Student: How can a nanobody grip a helical site where oily side chains lie among acidic and polar ones? The target is a DNA repair protein.

Target sequence: MRQRDPNDPDPSSIPMIRENEMIPKEARIDVALEKYLAATPSLQEEISDLSPQEQKQQAQWAFEDEAESRGIEPWELVLELVAESPEELKAMRLEVHQEVAEALGMDLQDYLELNEIDD

Starting nanobody: EVQVVESGGGLVQPGGSLRLSCAASGFNSLNGPDFWAWYRQAPGNQHERVAIIISWGGRDYPDSVKGRFTISRDNAKNTGYLQMNSLKSEDTAVYYCARLVFDLTTSKLSSYWGQGTQVTVSS

This is the structural model for those sequences.
């Protein structure tokens, strides 16, 4: 193992520098918002003169509107943007459902049937 | 700041109906799936979940209330509801609304509870 600087720059350590690993849970929202903004240059231009906090808020509202237009929840759009394949997206979604079922104290199979989720 | 407030409790005769409401505010939708749940507690008993509705519409109930209670949500108003029909004396309890939010970045389920509303079923 090479000793890595734990203070790697955010763009380097979040979206593009993670070797062959899934994007870690704590970074997924930020990575999804960054990818969304990169794909929407007109929005970037519209908000470019706002403070960084205001830019993040505007990006989040636009992101929520995009999820609504696709007929999905905003957290689902986060996963769609960070997953690198349909297989990875399916694995990420199942991970969320497994963790939710555990946190709710529900049997996983009952939870999946209630939500009509095929695994 | 997340806030949760219940209303609609009261005194009702057996066989009657009540509709409980729960208003919530202060949530961030990117964090993960969210849920409305209703719990009840009678004196000397543990909390019992009597209804849950998940963000895409699935609903679950224990056998003790199935067919009599219906949970619903109105996302535009950030409000959850519990319709209670065919009430029985054993339904007497303090009813608590909970807004449950799963945070996909920490894998933790956070629960935000109201103060409770008393439901009393008696002649």
């Amino acid at each position: 193992m090479r000793q890595r600087d734990p203070n790697d720059p955010d763009p380097s350590s979040i979206p593009m520098i993670r070797e062959n690993e899934m994007i870690p849970k704590e970074a997924r929202i930020d990575v999804a918002l960054e990818k969304y903004l990169a794909a929407t240059p007109s929005l970037q231009e519209e908000i470019s003169d706002l403070s960084p906090q205001e830019q993040k808020q505007q990006a989040q509202w636009a992101f929520e509107d995009e999820a609504e237009s696709r007929g999905i929840e905003p957290w689902e759009l986060v996963l769609e943007l960070v997953a690198e394949s349909p297989e990875e997206l399916k694995a990420m979604r199942l991970e969320v459902h497994q963790e939710v079922a555990e946190a709710l104290g529900m049997d996983l199979q009952d939870y999946l049937e209630l939500n009509e989720i095929d695994d | 700041e997340v806030q949760v407030v219940e209303s609609g409790g009261g005194l009702v005769q057996p066989g009657g109906s009540l509709r409980l409401s729960c208003a919530a505010s202060g949530f961030n939708s990117l964090n993960g799936p969210d849920f409305w749940a209703w719990y009840r507690q009678a004196p000397g008993n543990q909390h019992e979940r009597v209804a849950i509705i998940i963000s895409w519409g699935g609903r679950d109930y224990p056998d003790s209330v199935k067919g009599r209670f219906t949970i619903s949500r109105d996302n535009a108003k950030n409000t959850g509801y519990l319709q209670m029909n065919s009430l029985k004396s054993e339904d007497t309890a303090v009813y608590y609304c909970a807004r449950l939010v799963f945070d996909l970045t920490t894998s933790k389920l956070s629960s935000y509870w109201g103060q409770g509303t008393q439901v009393t079923v008696s002649s």

Tutor: It must cover the oily patches without stranding charges. All structures and binding effects here are predictions from modelled interfaces, not measurements. Numbering runs sequentially along each chain, not by an antibody scheme. Each round changes the best design so far, the template.

Student: True or false: N31R/G32T, in CDR1, binds less tightly than the starting design.

Tutor: True, by prediction. Originally these residues only graze target I29 and W75. The variant has no reliable pose, so contacts cannot explain the loss.

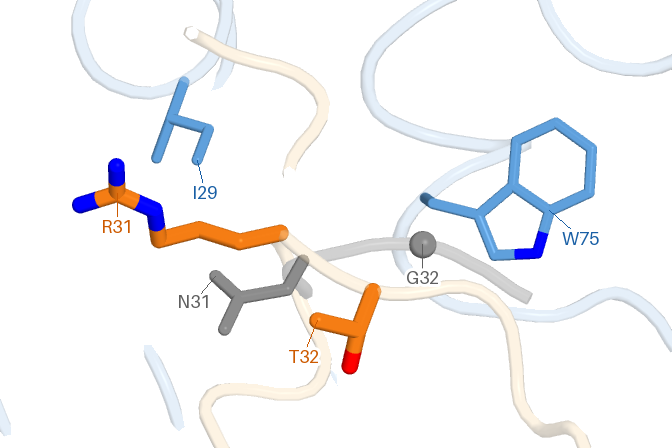
N31R/G32T near target I29 and W75, with old side chains gray, new ones orange and target residues blue. The close-ups each come from a single predicted structure, whose polar contacts are dashed; a bond that most other predictions lack is treated as absent in the text.

Student: Does G32S hold the target more tightly?

Tutor: The prediction says yes, and it joins the template. Serine makes no lasting contact, but binder L30 gains a backbone hydrogen bond with target W75, while binder S29 loses target E64 and P74. The loop may settle differently.

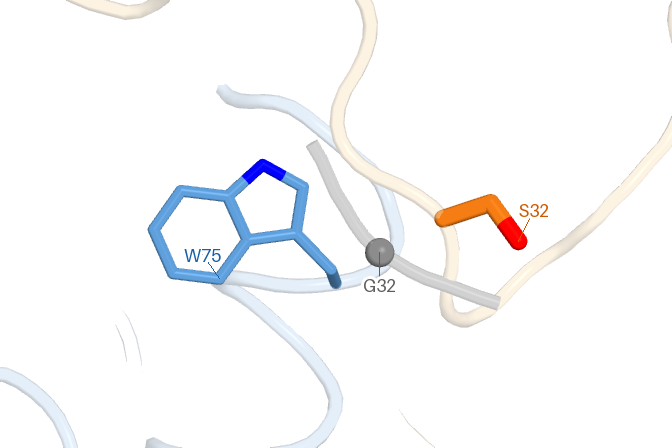
G32S beside target W75.

Student: With L30M, in CDR1, would you call the binder stronger or weaker?

Tutor: Neither; predicted binding is comparable, so leucine stays. Methionine keeps target L33 and F63 and adds I29, but gives up Q60, E64 and the W75 backbone bond.

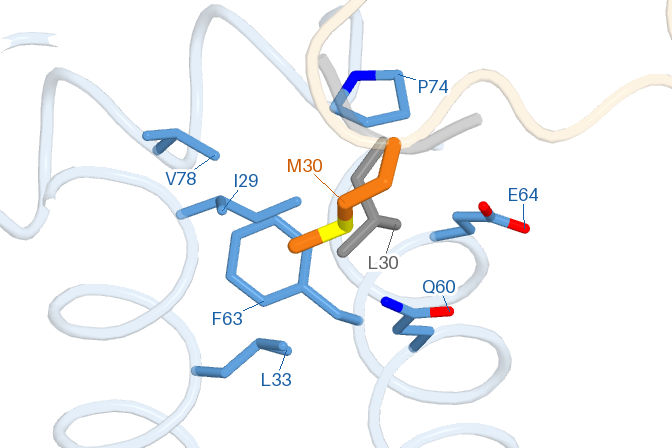
L30M among target I29, L33, Q60, F63 and E64.

Student: Does L104W/L109F, in CDR3, weaken or strengthen the grip?

Tutor: It greatly weakens the predicted grip. Binder L104 normally rests on target W75 and V96, and binder L109 on target A103. The rings may be too bulky, but no dependable pose emerges, and neither can be blamed alone.

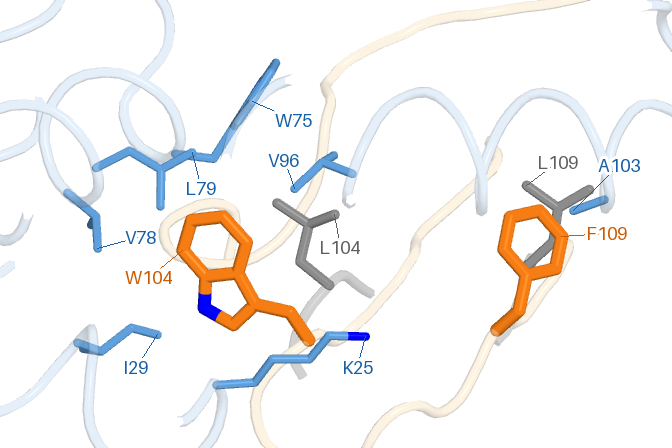
L104W/L109F with target W75, V96 and A103.

Student: Suppose the binder carried L104V. Would it be poorer?

Tutor: Yes, it is predicted to be, so leucine stays. Valine keeps target V96 but no longer reaches W75, and binder W56 loses target I117. Reduced packing may be the cost in this template.

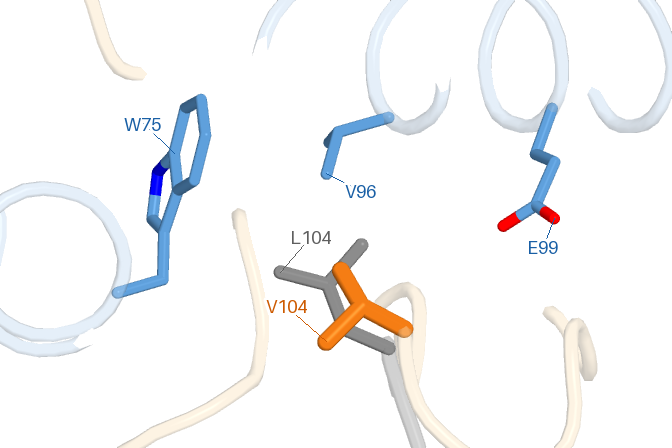
L104V near target W75, V96 and E99.

Student: True or false: P33V, in CDR1, binds less tightly than the template.

Tutor: False; modelled binding is tighter, and the change is kept. Proline touches target W75, whereas valine also reaches V100, plausibly covering more of the oily patch.

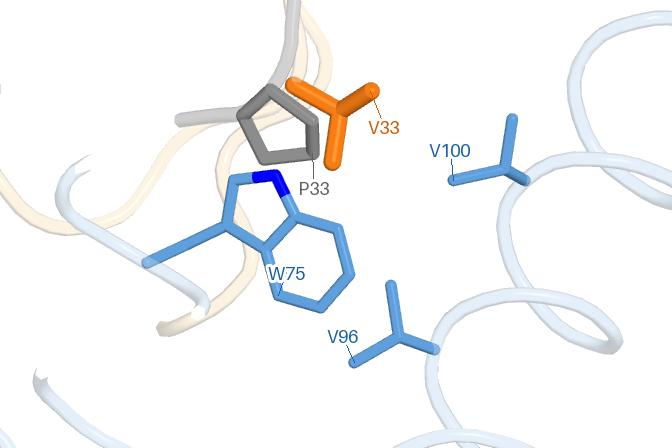
P33V with target W75, V96 and V100.

Student: Does L30Q/N31Y hold on more tightly?

Tutor: Seemingly not; the computed grip is similar, and the template stands. Glutamine hydrogen-bonds to target E64 but loses L33. Tyrosine trades target I29 for R28, W75, V78 and L79. The extra contacts bring no evident gain.

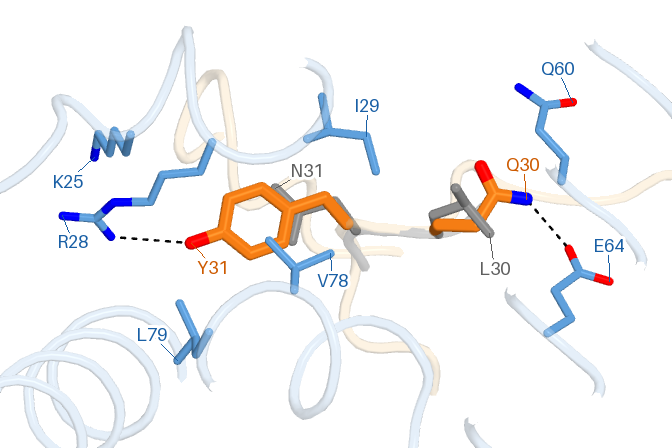
L30Q/N31Y among target R28, I29, E64, V78 and L79.

Student: Would V33L make a stronger or weaker binder?

Tutor: Neither, as modelled, so valine stays. Leucine adds target V96 to W75 and V100, suggesting that either aliphatic side chain covers enough.

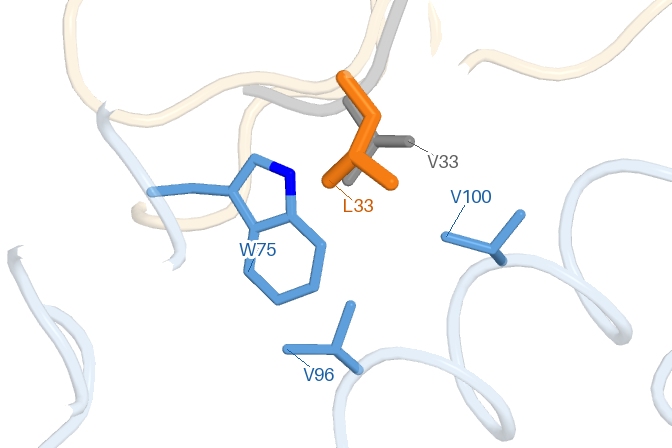
V33L against target W75, V96 and V100.

Student: Does R59T, in CDR2, weaken or strengthen the grip?

Tutor: The expected grip is essentially unchanged, and arginine remains. Threonine loses a salt bridge to target D118 and only brushes L114. Perhaps competition from water makes that bridge worth little.

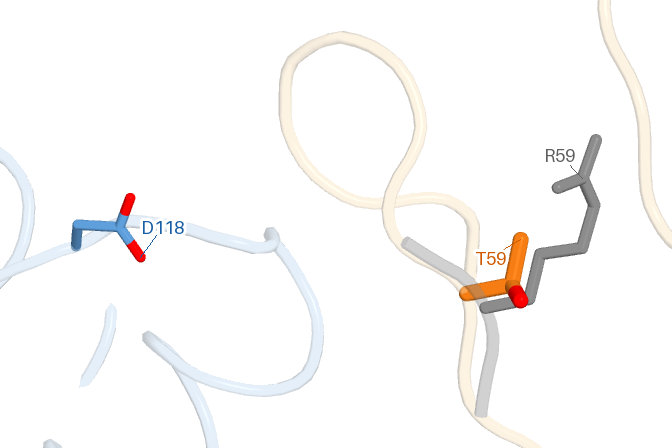
R59T near target D118.

Student: Suppose V33Y were present. Would binding suffer?

Tutor: Yes, the prediction is poorer. Tyrosine keeps target W75 and V100, adds V96 and hydrogen-bonds to Y111. Since leucine is tolerated, the larger, polar-tipped ring may fit this patch badly.

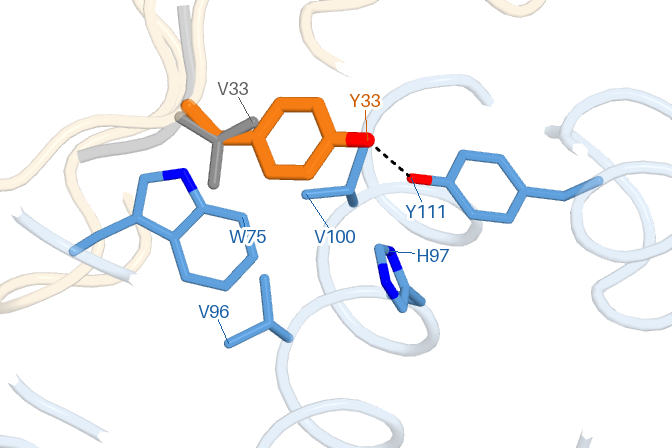
V33Y among target W75, V96, V100 and Y111.

Student: True or false: N31Y/F102M binds less tightly.

Tutor: False; predicted binding is roughly equal, and neither is adopted. Tyrosine keeps target I29 and adds R28, W75, V78 and L79. In CDR3, methionine retains target V100 but loses E99 and A103. The effects could cancel, or both be small.

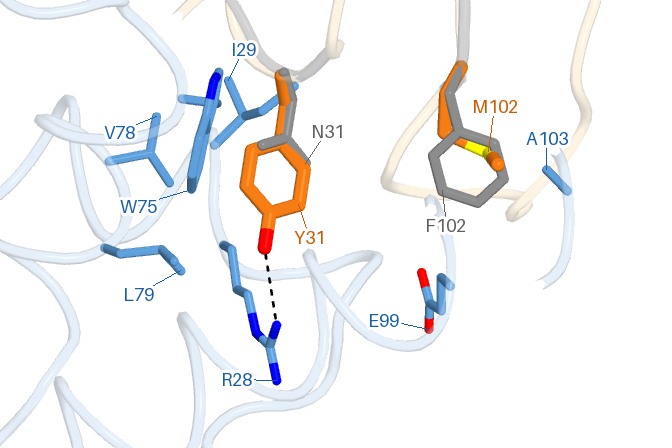
N31Y/F102M with target R28, I29, W75, E99 and A103.

Student: Does N28S, in CDR1, tighten the hold?

Tutor: Apparently not; the modelled hold is similar, so asparagine stays. Both residues merely skim target E64.

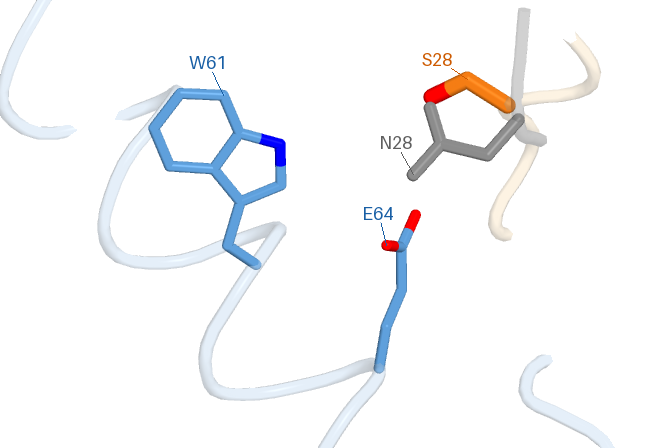
N28S near target W61 and E64.

Student: With F102V/L104K, is the binder stronger or weaker?

Tutor: Much weaker, by prediction. Valine loses target E99 and A103 and scarcely meets V100. Lysine makes a backbone hydrogen bond with target W75 but gives up leucine's packing. The pose shifts, and binder L30 leaves target L33, Q60 and F63. Losing two hydrophobic contacts together probably unseats the binder.

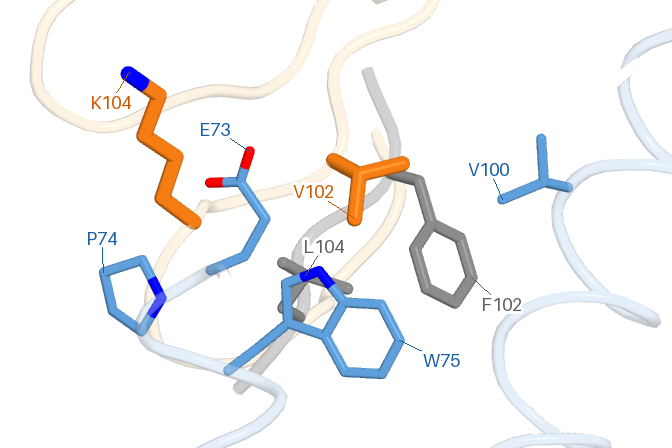
F102V/L104K near target W75 and V100, with the old binder laid onto the new pose.

Student: Does W56G, in CDR2, weaken or strengthen the grip?

Tutor: It strengthens the predicted grip and enters the template. Tryptophan lies against target W75, H97 and N115, while glycine hardly reaches N115. Contacts don't explain the gain; relief of crowding or loop strain is a possibility.

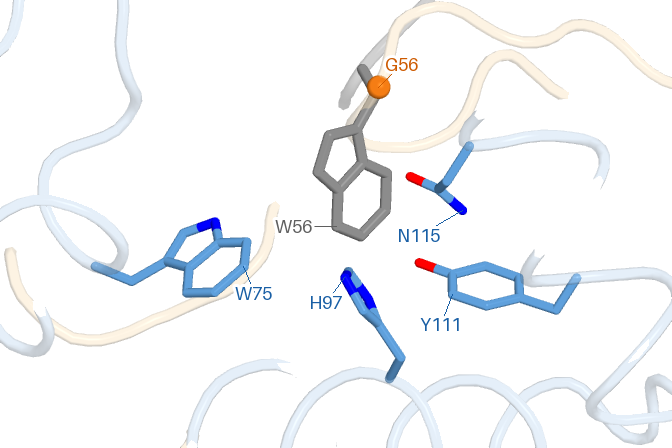
W56G with target W75, H97 and N115.

Student: Suppose the binder had I54M/L104D. Would it be poorer?

Tutor: Yes, far poorer in the prediction. In CDR2, methionine trades target L114 for M106 and the target's own L104. Aspartate abandons target W75 and V96, forming a salt bridge with K25 but sitting near negatively charged E99. Repulsion and lost packing are plausible causes, though neither change is isolated.

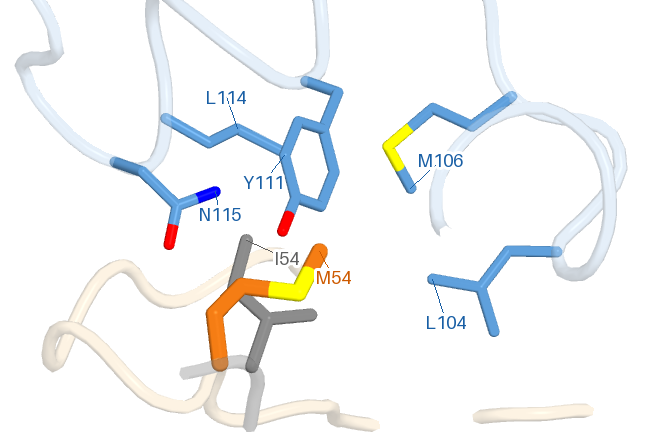
I54M among target L104, M106, Y111, L114 and N115.

Student: Does I54L hold on more tightly?

Tutor: Seemingly not; computed binding is similar, so isoleucine stays. Both isomers nestle against target Y111, L114 and N115.

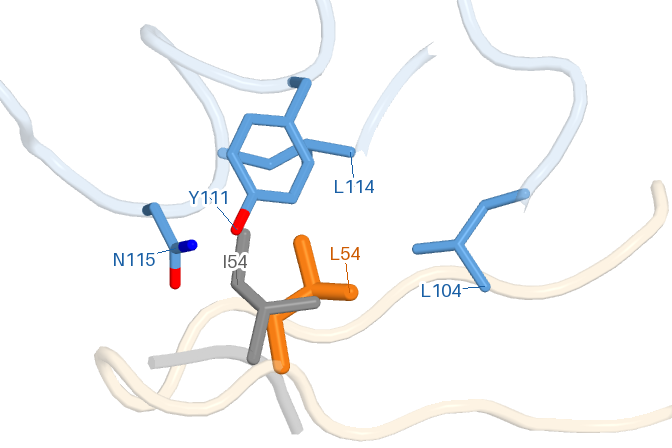
I54L against target Y111, L114 and N115.

Student: Would L104V/T105S, in CDR3, give a stronger or weaker binder?

Tutor: Stronger, as predicted, and both are kept. Valine again retains target V96 and loses W75. Threonine leans on target E26, whereas serine only grazes K25, E26 and I29. Contacts don't explain the gain. Since L104V alone hurts the earlier template, its effect may depend on serine or on the intervening P33V and W56G.

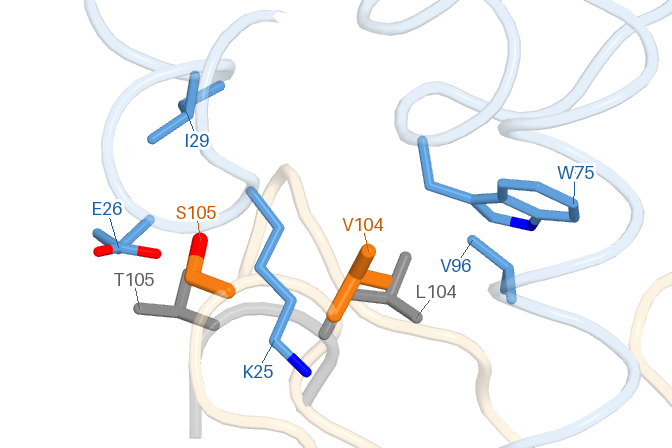
L104V/T105S with target K25, E26, I29, W75 and V96.

Student: Which design is best overall?

Tutor: The one carrying G32S/P33V/W56G/L104V/T105S. It is predicted to bind far better than the start, with a confidently modelled interface.

Final sequence: EVQVVESGGGLVQPGGSLRLSCAASGFNSLNSVDFWAWYRQAPGNQHERVAIIISGGGRDYPDSVKGRFTISRDNAKNTGYLQMNSLKSEDTAVYYCARLVFDVSTSKLSSYWGQGTQVTVSS

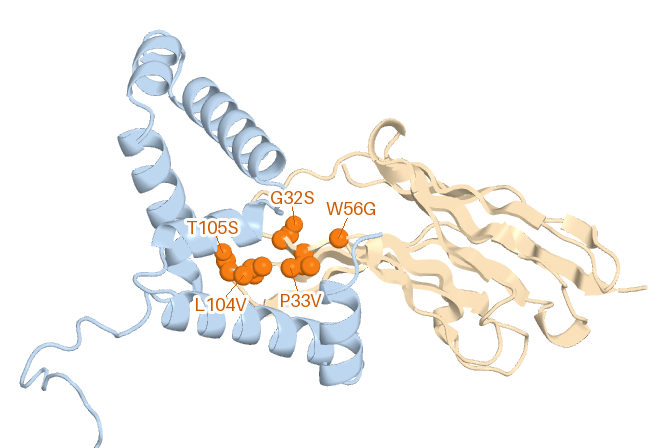
The final complex, with the target pale blue, the binder pale orange and changed side chains as orange spheres.

Student: What does this target want from a binder?

Tutor: The predictions favor hydrophobic coverage with restrained bulk. In CDR1, binder L30 sits against target I29, L33 and F63, serine suits position 32, and valine or leucine at 33 covers target W75 and V100. Binder F35 and I52 meet target L104, while isoleucine or leucine at 54 meets target Y111 and L114. Glycine is preferred to tryptophan at 56.

In CDR3, binder F102, V104 and L109 cover the helix bearing target V96, V100 and A103, with valine at 104 favored only in the design that also has S105. For polar contacts, binder S107 hydrogen-bonds to target K25 and E99, and binder R59 pairs with target D119, though that arginine appears replaceable.

The predictions argue against tyrosine at binder position 33, the N31R/G32T pair, and the paired changes that put a charge or a large ring at binder position 104. More contacts alone do not promise tighter predicted binding.